Client: What stands out about this binding site?

Consultant: A tryptophan on the target, a DUF7344 domain-containing protein from Halomarina. Our starting binder, a nanobody, surrounds it with framework and loop side chains.

Client: Here are the sequences.

Target: MSSQIAASSVFAESSTPSSELVGRVLSDARRRALLRVLDGRTHVLELDRVAELVVAEELDGDWSRFDEERFDCVLVSLYREHLPLLDEAGFVDLDRTENGVFVHPDADLLDRVL

Starting nanobody: QVQLQESGGGLVQAGGSLRLSCAASGGISSIESMAWFRQAPGKAREFAAGINVGDGSTDYEDSVKGRFTISRDNAKNTMYLQMNSLKPEDTAVYYCAALAKGRNPSGRRLQYDIYWGKGTQVTVSS

Consultant: That tryptophan is the target's Trp63, numbering sequentially along each chain rather than by an antibody scheme. All structures and binding effects here are model predictions, and experiments might show otherwise.

Client: Do the binder edits Ala35→Ser, Tyr112→Arg and Ile114→Lys together improve binding?

Consultant: No, predicted binding is far worse, with no reliable pose. Originally, Ala35 in CDR1 and Ile114 in CDR3 touch the target's Trp63, while Tyr112 in CDR3 rests on its Ala56 and Glu57. Polar replacements may suit that largely nonpolar surface poorly, but the blame can't be divided.

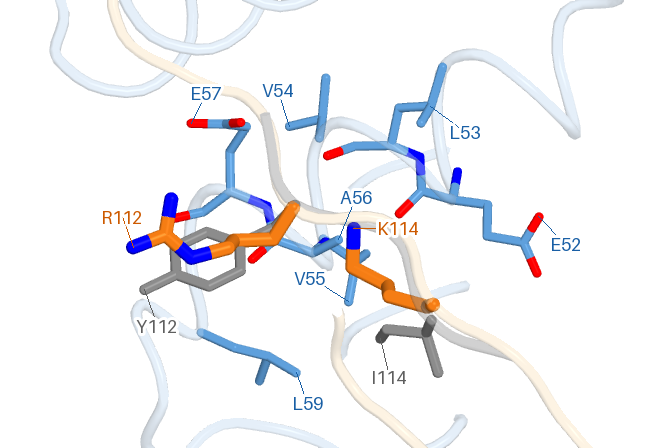
Ile114→Lys and Tyr112→Arg overlaid on the earlier pose near target Glu52, Ala56 and Glu57, with old side chains gray, new ones orange and target residues blue. In every panel, a dashed line is a polar contact in that particular model; the text counts only contacts that most of the models share.

Client: How would you classify binding with Ser33→Tyr, Arg109→Lys and Tyr112→His: increased, decreased or unchanged?

Consultant: Sharply decreased, in the prediction. Ser33 in CDR1 normally hydrogen-bonds to the target's Trp63, and Arg109 in CDR3 forms a salt bridge with its Asp39. No dependable complex emerges to show which edit matters.

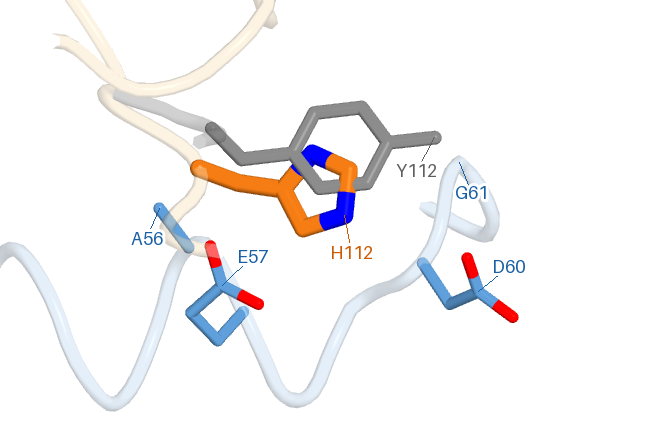
Tyr112→His overlaid on the earlier pose beside target Ala56, Glu57, Asp60 and Gly61.

Client: Is Ala35→Lys alone favourable?

Consultant: No, it is predicted to be unfavourable. Lysine still touches the target's Trp63, but the binder's Ser33 loses its hydrogen bond there, and Arg108 its salt bridge to target Asp39. New bonds to target Arg41 don't compensate. The long, charged side chain probably shifts the fit.

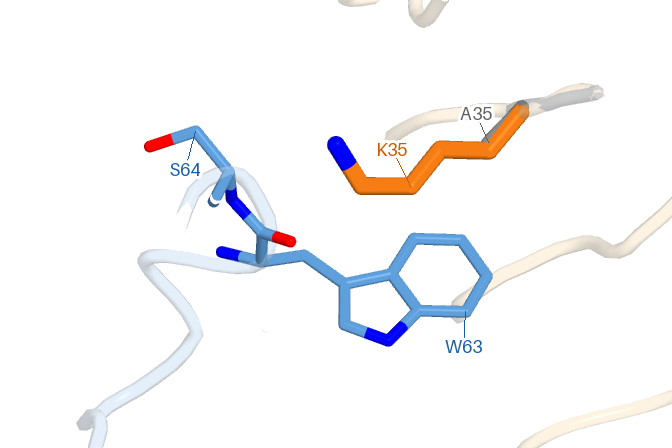
Ala35→Lys near target Trp63 and Ser64, with the old binder overlaid on the new pose.

Client: Would Tyr112→Phe hurt the binder's grip?

Consultant: No, modelled binding holds steady. The ring keeps the target's Ala56 and trades Glu57, backbone hydrogen bond included, for Asp60 and Gly61. The hydroxyl seems dispensable, but the starting design remains the current lead.

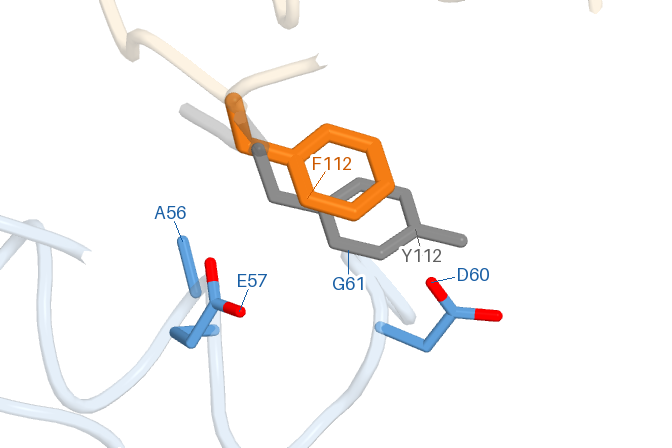
Tyr112→Phe beside target Ala56, Glu57, Asp60 and Gly61.

Client: Would Ala35→Val, Leu110→Arg and Tyr112→Lys mature affinity?

Consultant: No, predicted affinity erodes badly, and the pose becomes uncertain. Leu110 in CDR3 has no lasting contact to lose. Valine may crowd the target's Trp63, or lysine may replace the ring's packing poorly.

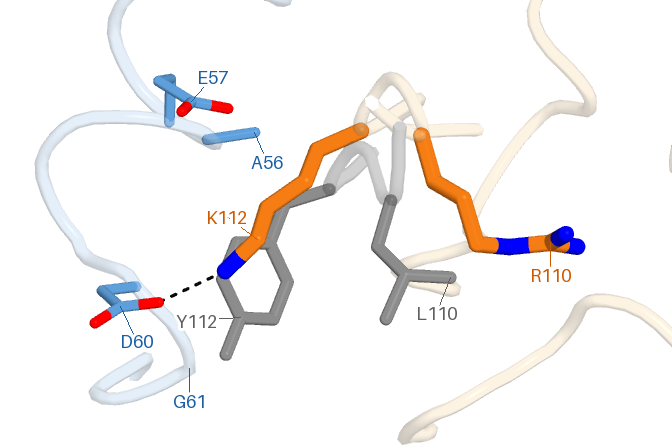
Tyr112→Lys and Leu110→Arg, with target Ala56, Glu57, Asp60 and Gly61.

Client: True or false: Pro105→Ala, Arg109→Lys and Asp113→Leu make a weaker binder.

Consultant: True, it is predicted to be much weaker, with no trustworthy pose. In CDR3, Pro105 normally lies against the target's Gly40 and Arg41, while Asp113 pairs with its Arg49 and touches Leu53. With Arg109 also changed, several contacts are at risk together.

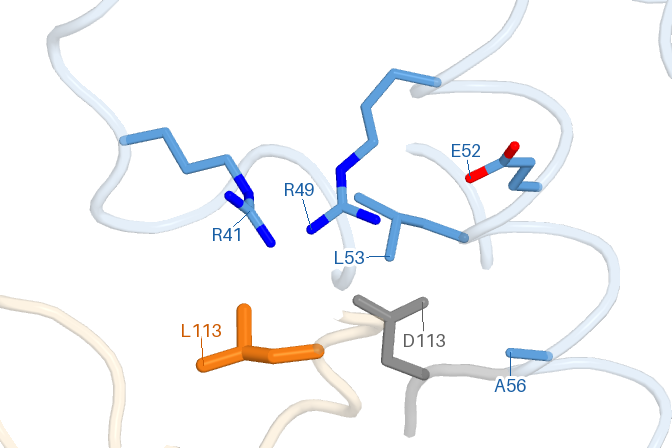
Asp113→Leu among target Arg41, Arg49, Glu52, Leu53 and Ala56.

Client: Does Asp113→Tyr by itself bind better?

Consultant: No, computed binding is far worse, and no convincing pose remains. The edit removes the charge that pairs with the target's Arg49 and puts a large ring against the helix carrying Glu52 and Leu53. Either change could be responsible.

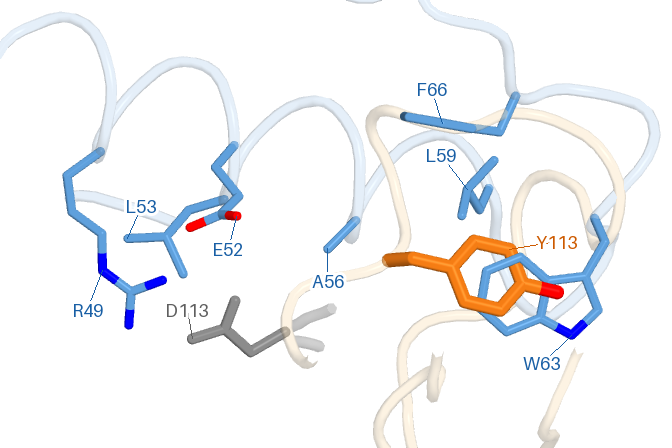
Asp113→Tyr overlaid on the earlier pose near target Arg49, Glu52 and Leu53.

Client: Is binding up, down or unchanged with Ser33→Ile, Ala35→Trp and Tyr112→Phe?

Consultant: Far down, by prediction, without a reliable pose. Phe112 is tolerated alone, so suspicion falls on the CDR1 edits, which add bulk where small side chains meet the target's Trp63.

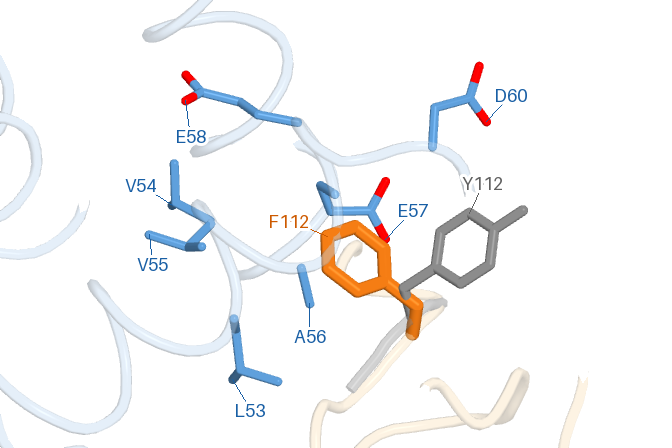
Tyr112→Phe overlaid on the earlier pose near target Ala56, Glu57 and Asp60.

Client: Is Asp113→Ser a favourable change?

Consultant: It is predicted to be neutral, so we keep aspartate. Serine gives up the salt bridge and only grazes the target's Arg49, Leu53 and Ala56. It also removes a negative charge near target Glu52, which may offset the loss. That suggests tyrosine's problem is bulk.

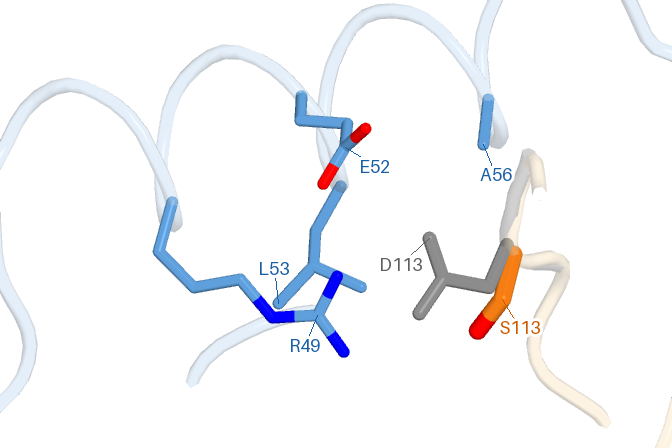
Asp113→Ser near target Arg49, Glu52, Leu53 and Ala56.

Client: Would Leu99→Phe, Arg108→Lys and Tyr112→Ile hurt the grip?

Consultant: Yes, modelled binding weakens greatly, leaving no settled pose. In CDR3, Leu99 normally nestles against the target's Ala56, Leu59 and Trp63, and Arg108 bridges to its Asp39 and Asp111. These swaps preserve greasiness or charge but alter shape, which may matter at any of them.

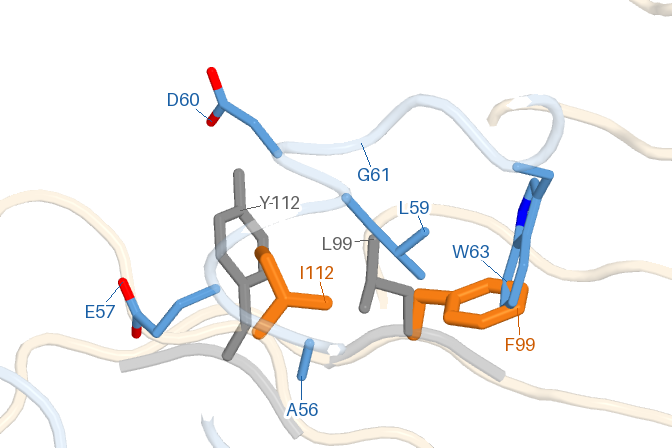
Tyr112→Ile and Leu99→Phe overlaid on the earlier pose near target Ala56, Leu59 and Trp63.

Client: Would Tyr112→Trp count as affinity maturation?

Consultant: Yes, predicted affinity improves. Tryptophan keeps the packing on the target's Ala56 and Glu57 and the backbone hydrogen bond to Glu57. It also reaches target Asp60 and Gly61 and hydrogen-bonds to Asp60. The larger ring seems to cover what tyrosine and phenylalanine each cover only partly, while offering a ring NH. This becomes the current lead.

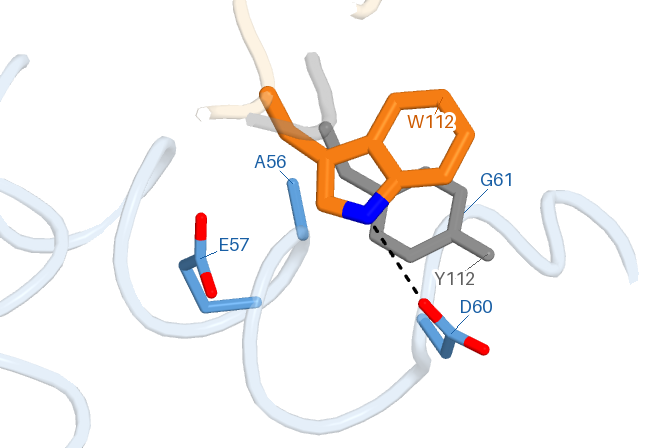
Tyr112→Trp beside target Ala56, Glu57, Asp60 and Gly61.

Client: True or false: adding Leu99→Asp weakens binding.

Consultant: True, the predicted loss is large, and the pose is no longer dependable. In the current lead, Leu99 lies against the target's Gly61 and Trp63. Aspartate probably fares badly because it offers less nonpolar surface and puts a charge where it is hard to hydrate.

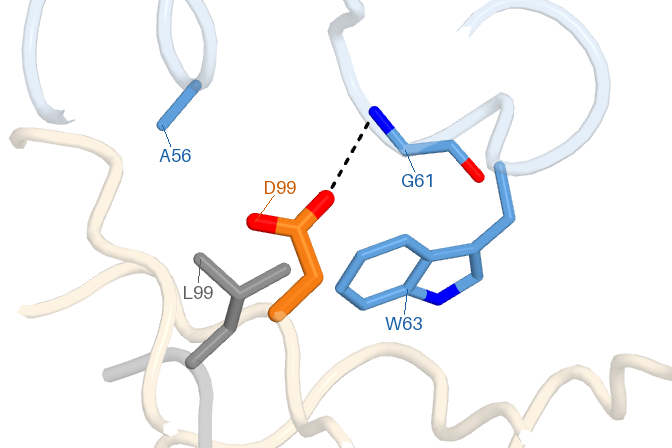
Leu99→Asp near target Ala56, Gly61 and Trp63.

Client: Do Ser106→Thr, Leu110→Ile and Ile114→Trp improve binding?

Consultant: No, computed binding falls steeply, with no credible pose. Ser106 and Leu110 in CDR3 make little or no contact, whereas Ile114 fits against the target's Glu52, Trp63 and Phe66. Crowding by tryptophan is plausible, though it isn't tested alone.

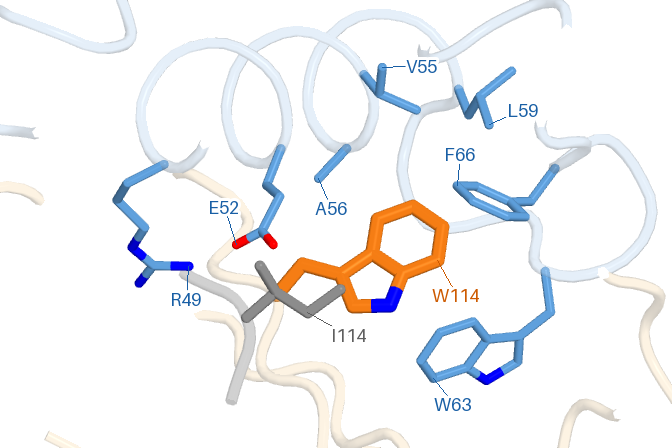
Ile114→Trp among target Glu52, Ala56, Trp63 and Phe66.

Client: How would you classify binding with Gly102→Ser, Ser106→Leu and Arg109→His?

Consultant: Increased, according to the prediction. Position 106 goes from brushing the target's Asp39 to packing on its Gly40. His109 replaces the salt bridge to Asp39 with side-chain and backbone hydrogen bonds, and still touches target Leu114, though without arginine's bond to that backbone. Ser102, also in CDR3, makes no lasting contact, just like the glycine. Elsewhere, the binder's framework Arg45 gains a salt bridge with target Glu68.

A closer fit around the target's Asp39 loop may explain the gain, but no single edit can take credit. All three join Trp112 in the current lead.

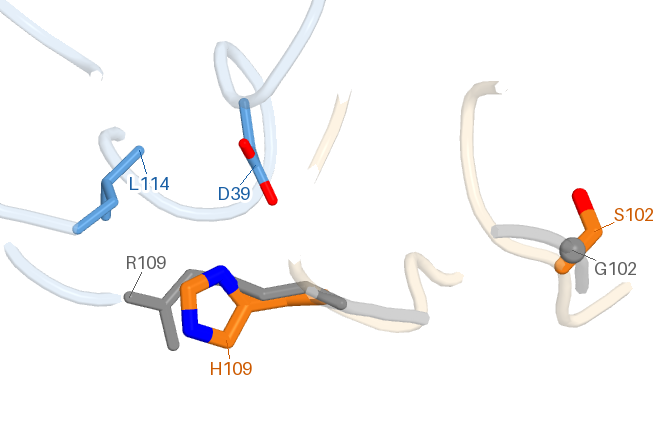
Arg109→His and Gly102→Ser, with target Asp39 and Leu114.

Client: Is Leu106→Phe favourable?

Consultant: It is neutral in the prediction. Both side chains rest on the target's Gly40, so the ring apparently finds nothing extra to hold. Leucine stays.

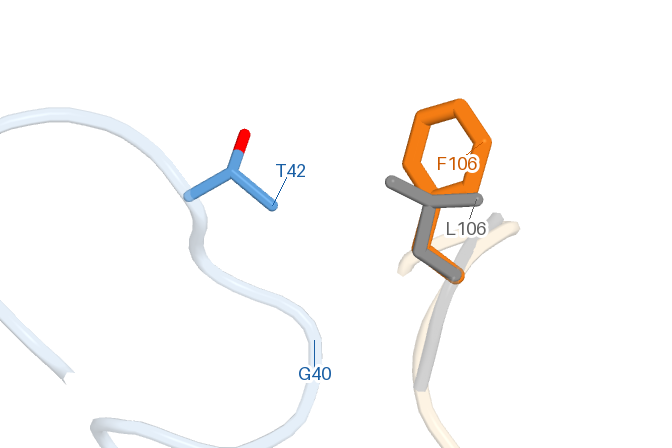
Leu106→Phe near target Gly40 and Thr42.

Client: Would Ser33→Phe, Ala98→Gly and Asp113→Asn hurt the grip?

Consultant: Yes, predicted binding weakens greatly. Phe33 trades the hydrogen bond to the target's Trp63 for packing on it and Gly61. Asn113 loses the salt bridge to target Arg49, and Gly98 in CDR3 only skims Trp63, as alanine does. Since Ser113 is tolerated earlier, the lost salt bridge seems an incomplete explanation.

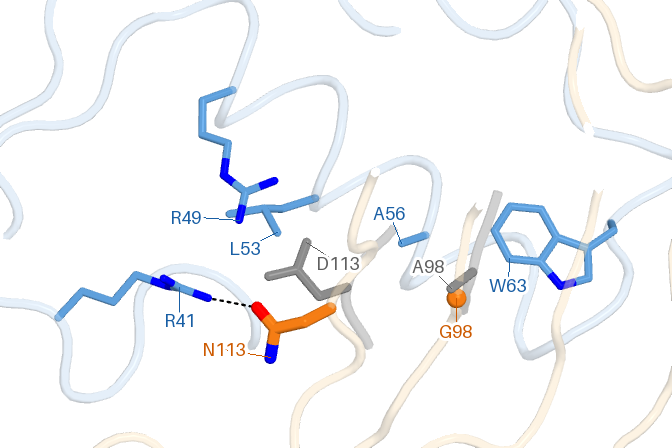
Asp113→Asn and Ala98→Gly, with target Arg49, Leu53 and Trp63.

Client: Would Ser33→Gly mature affinity?

Consultant: No, it erodes predicted affinity. Glycine can't make serine's hydrogen bond and hardly reaches the target's Trp63. The binder's Phe37 also loses contact with that ring, and Arg45 lets go of target Glu68. Serine may help seat the neighbouring framework.

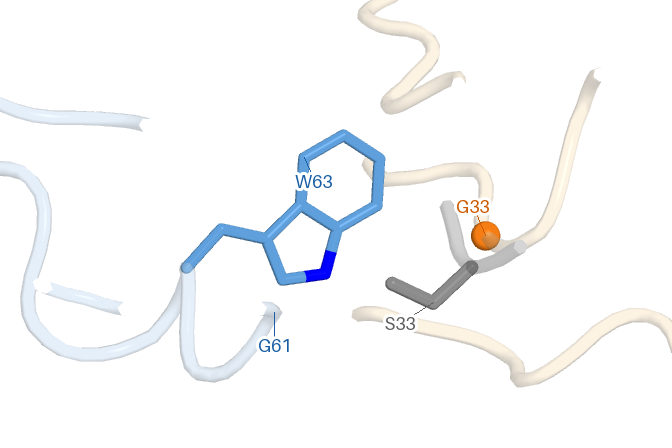
Ser33→Gly near target Gly61 and Trp63.

Client: True or false: Ser33→Arg, His109→Phe and Ile114→Leu weaken binding.

Consultant: False, modelled binding barely shifts. Arg33 packs on the target's Trp63 and Gly61 and hydrogen-bonds to the Gly61 backbone. Phe109 swaps hydrogen bonds to target Asp39 for packing on it and Arg36, while the binder's Arg108 regains its salt bridge to Asp39. Leu114 of the binder keeps only Trp63 from isoleucine's contacts. Gains and losses may cancel, and the current lead stands.

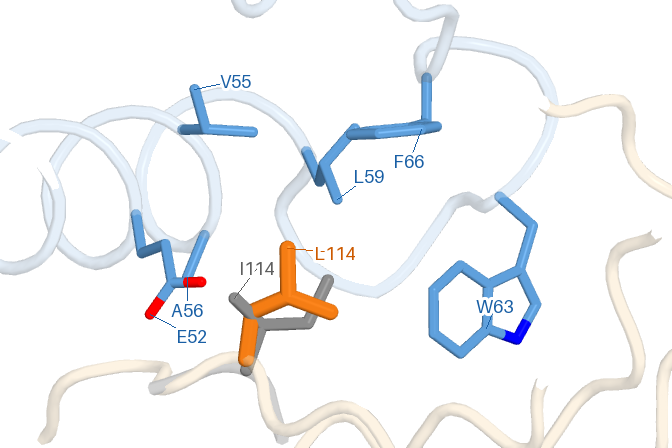
Ile114→Leu near target Glu52, Ala56, Trp63 and Phe66.

Client: Do Ser33→Leu, Gly107→Lys and Asp113→Ile improve binding?

Consultant: No, predicted binding is far worse, with no clear pose. Nonpolar side chains replace the polar partners of the target's Trp63 and Arg49, and lysine adds bulk where CDR3 passes its Asp39 and Gly40. Their effects can't be separated.

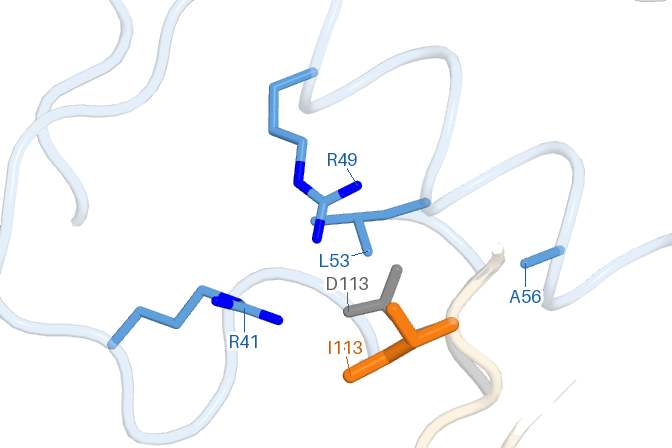
Asp113→Ile among target Arg41, Arg49, Leu53 and Ala56.

Client: Which design comes out best overall?

Consultant: The one carrying Gly102→Ser, Ser106→Leu, Arg109→His and Tyr112→Trp. Its predicted binding is far better than the start's, and its interface is modelled with confidence.

Final nanobody: QVQLQESGGGLVQAGGSLRLSCAASGGISSIESMAWFRQAPGKAREFAAGINVGDGSTDYEDSVKGRFTISRDNAKNTMYLQMNSLKPEDTAVYYCAALAKSRNPLGRHLQWDIYWGKGTQVTVSS

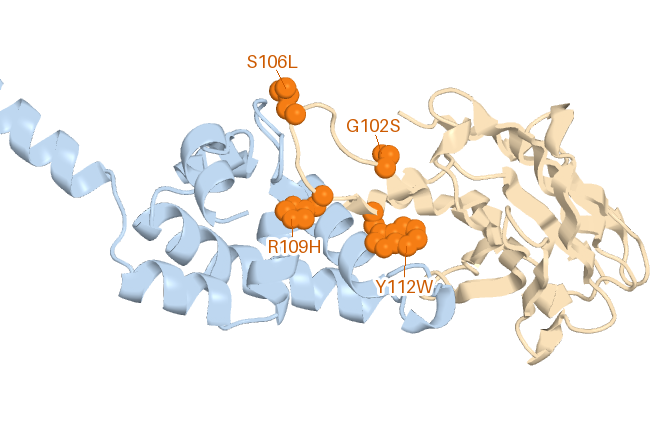
The whole final complex, with the target pale blue, the binder pale orange and side chains that differ from the start as orange spheres.

Client: So what does this target want from a binder?

Consultant: The predictions favour a snug, mostly nonpolar cradle for its Trp63 and Phe66, built from the binder's Ala35, Phe37, Phe47, Ala97, Leu99, Ile114 and Trp116. Position 33 seems to want a hydrogen-bonding side chain: serine serves, and arginine is tolerated in one combination. At 112 they favour tryptophan, spanning the target's Ala56, Glu57, Asp60 and Gly61. At 113, facing its Arg49, they favour something small and polar, aspartate or serine.

Around the target's Asp39 and Gly40, the favoured arrangement has leucine or phenylalanine at binder position 106 and hydrogen bonds from Arg108, His109 and Gln111. The binder's Arg45 and Arg108 add salt bridges to target Glu68 and Asp111.

The predictions argue most directly against lysine at 35, aspartate at 99, glycine at 33 and tyrosine at 113. Tryptophan at 35 or 114 and non-aromatic side chains at 112 also look risky, though that evidence comes only from combined edits.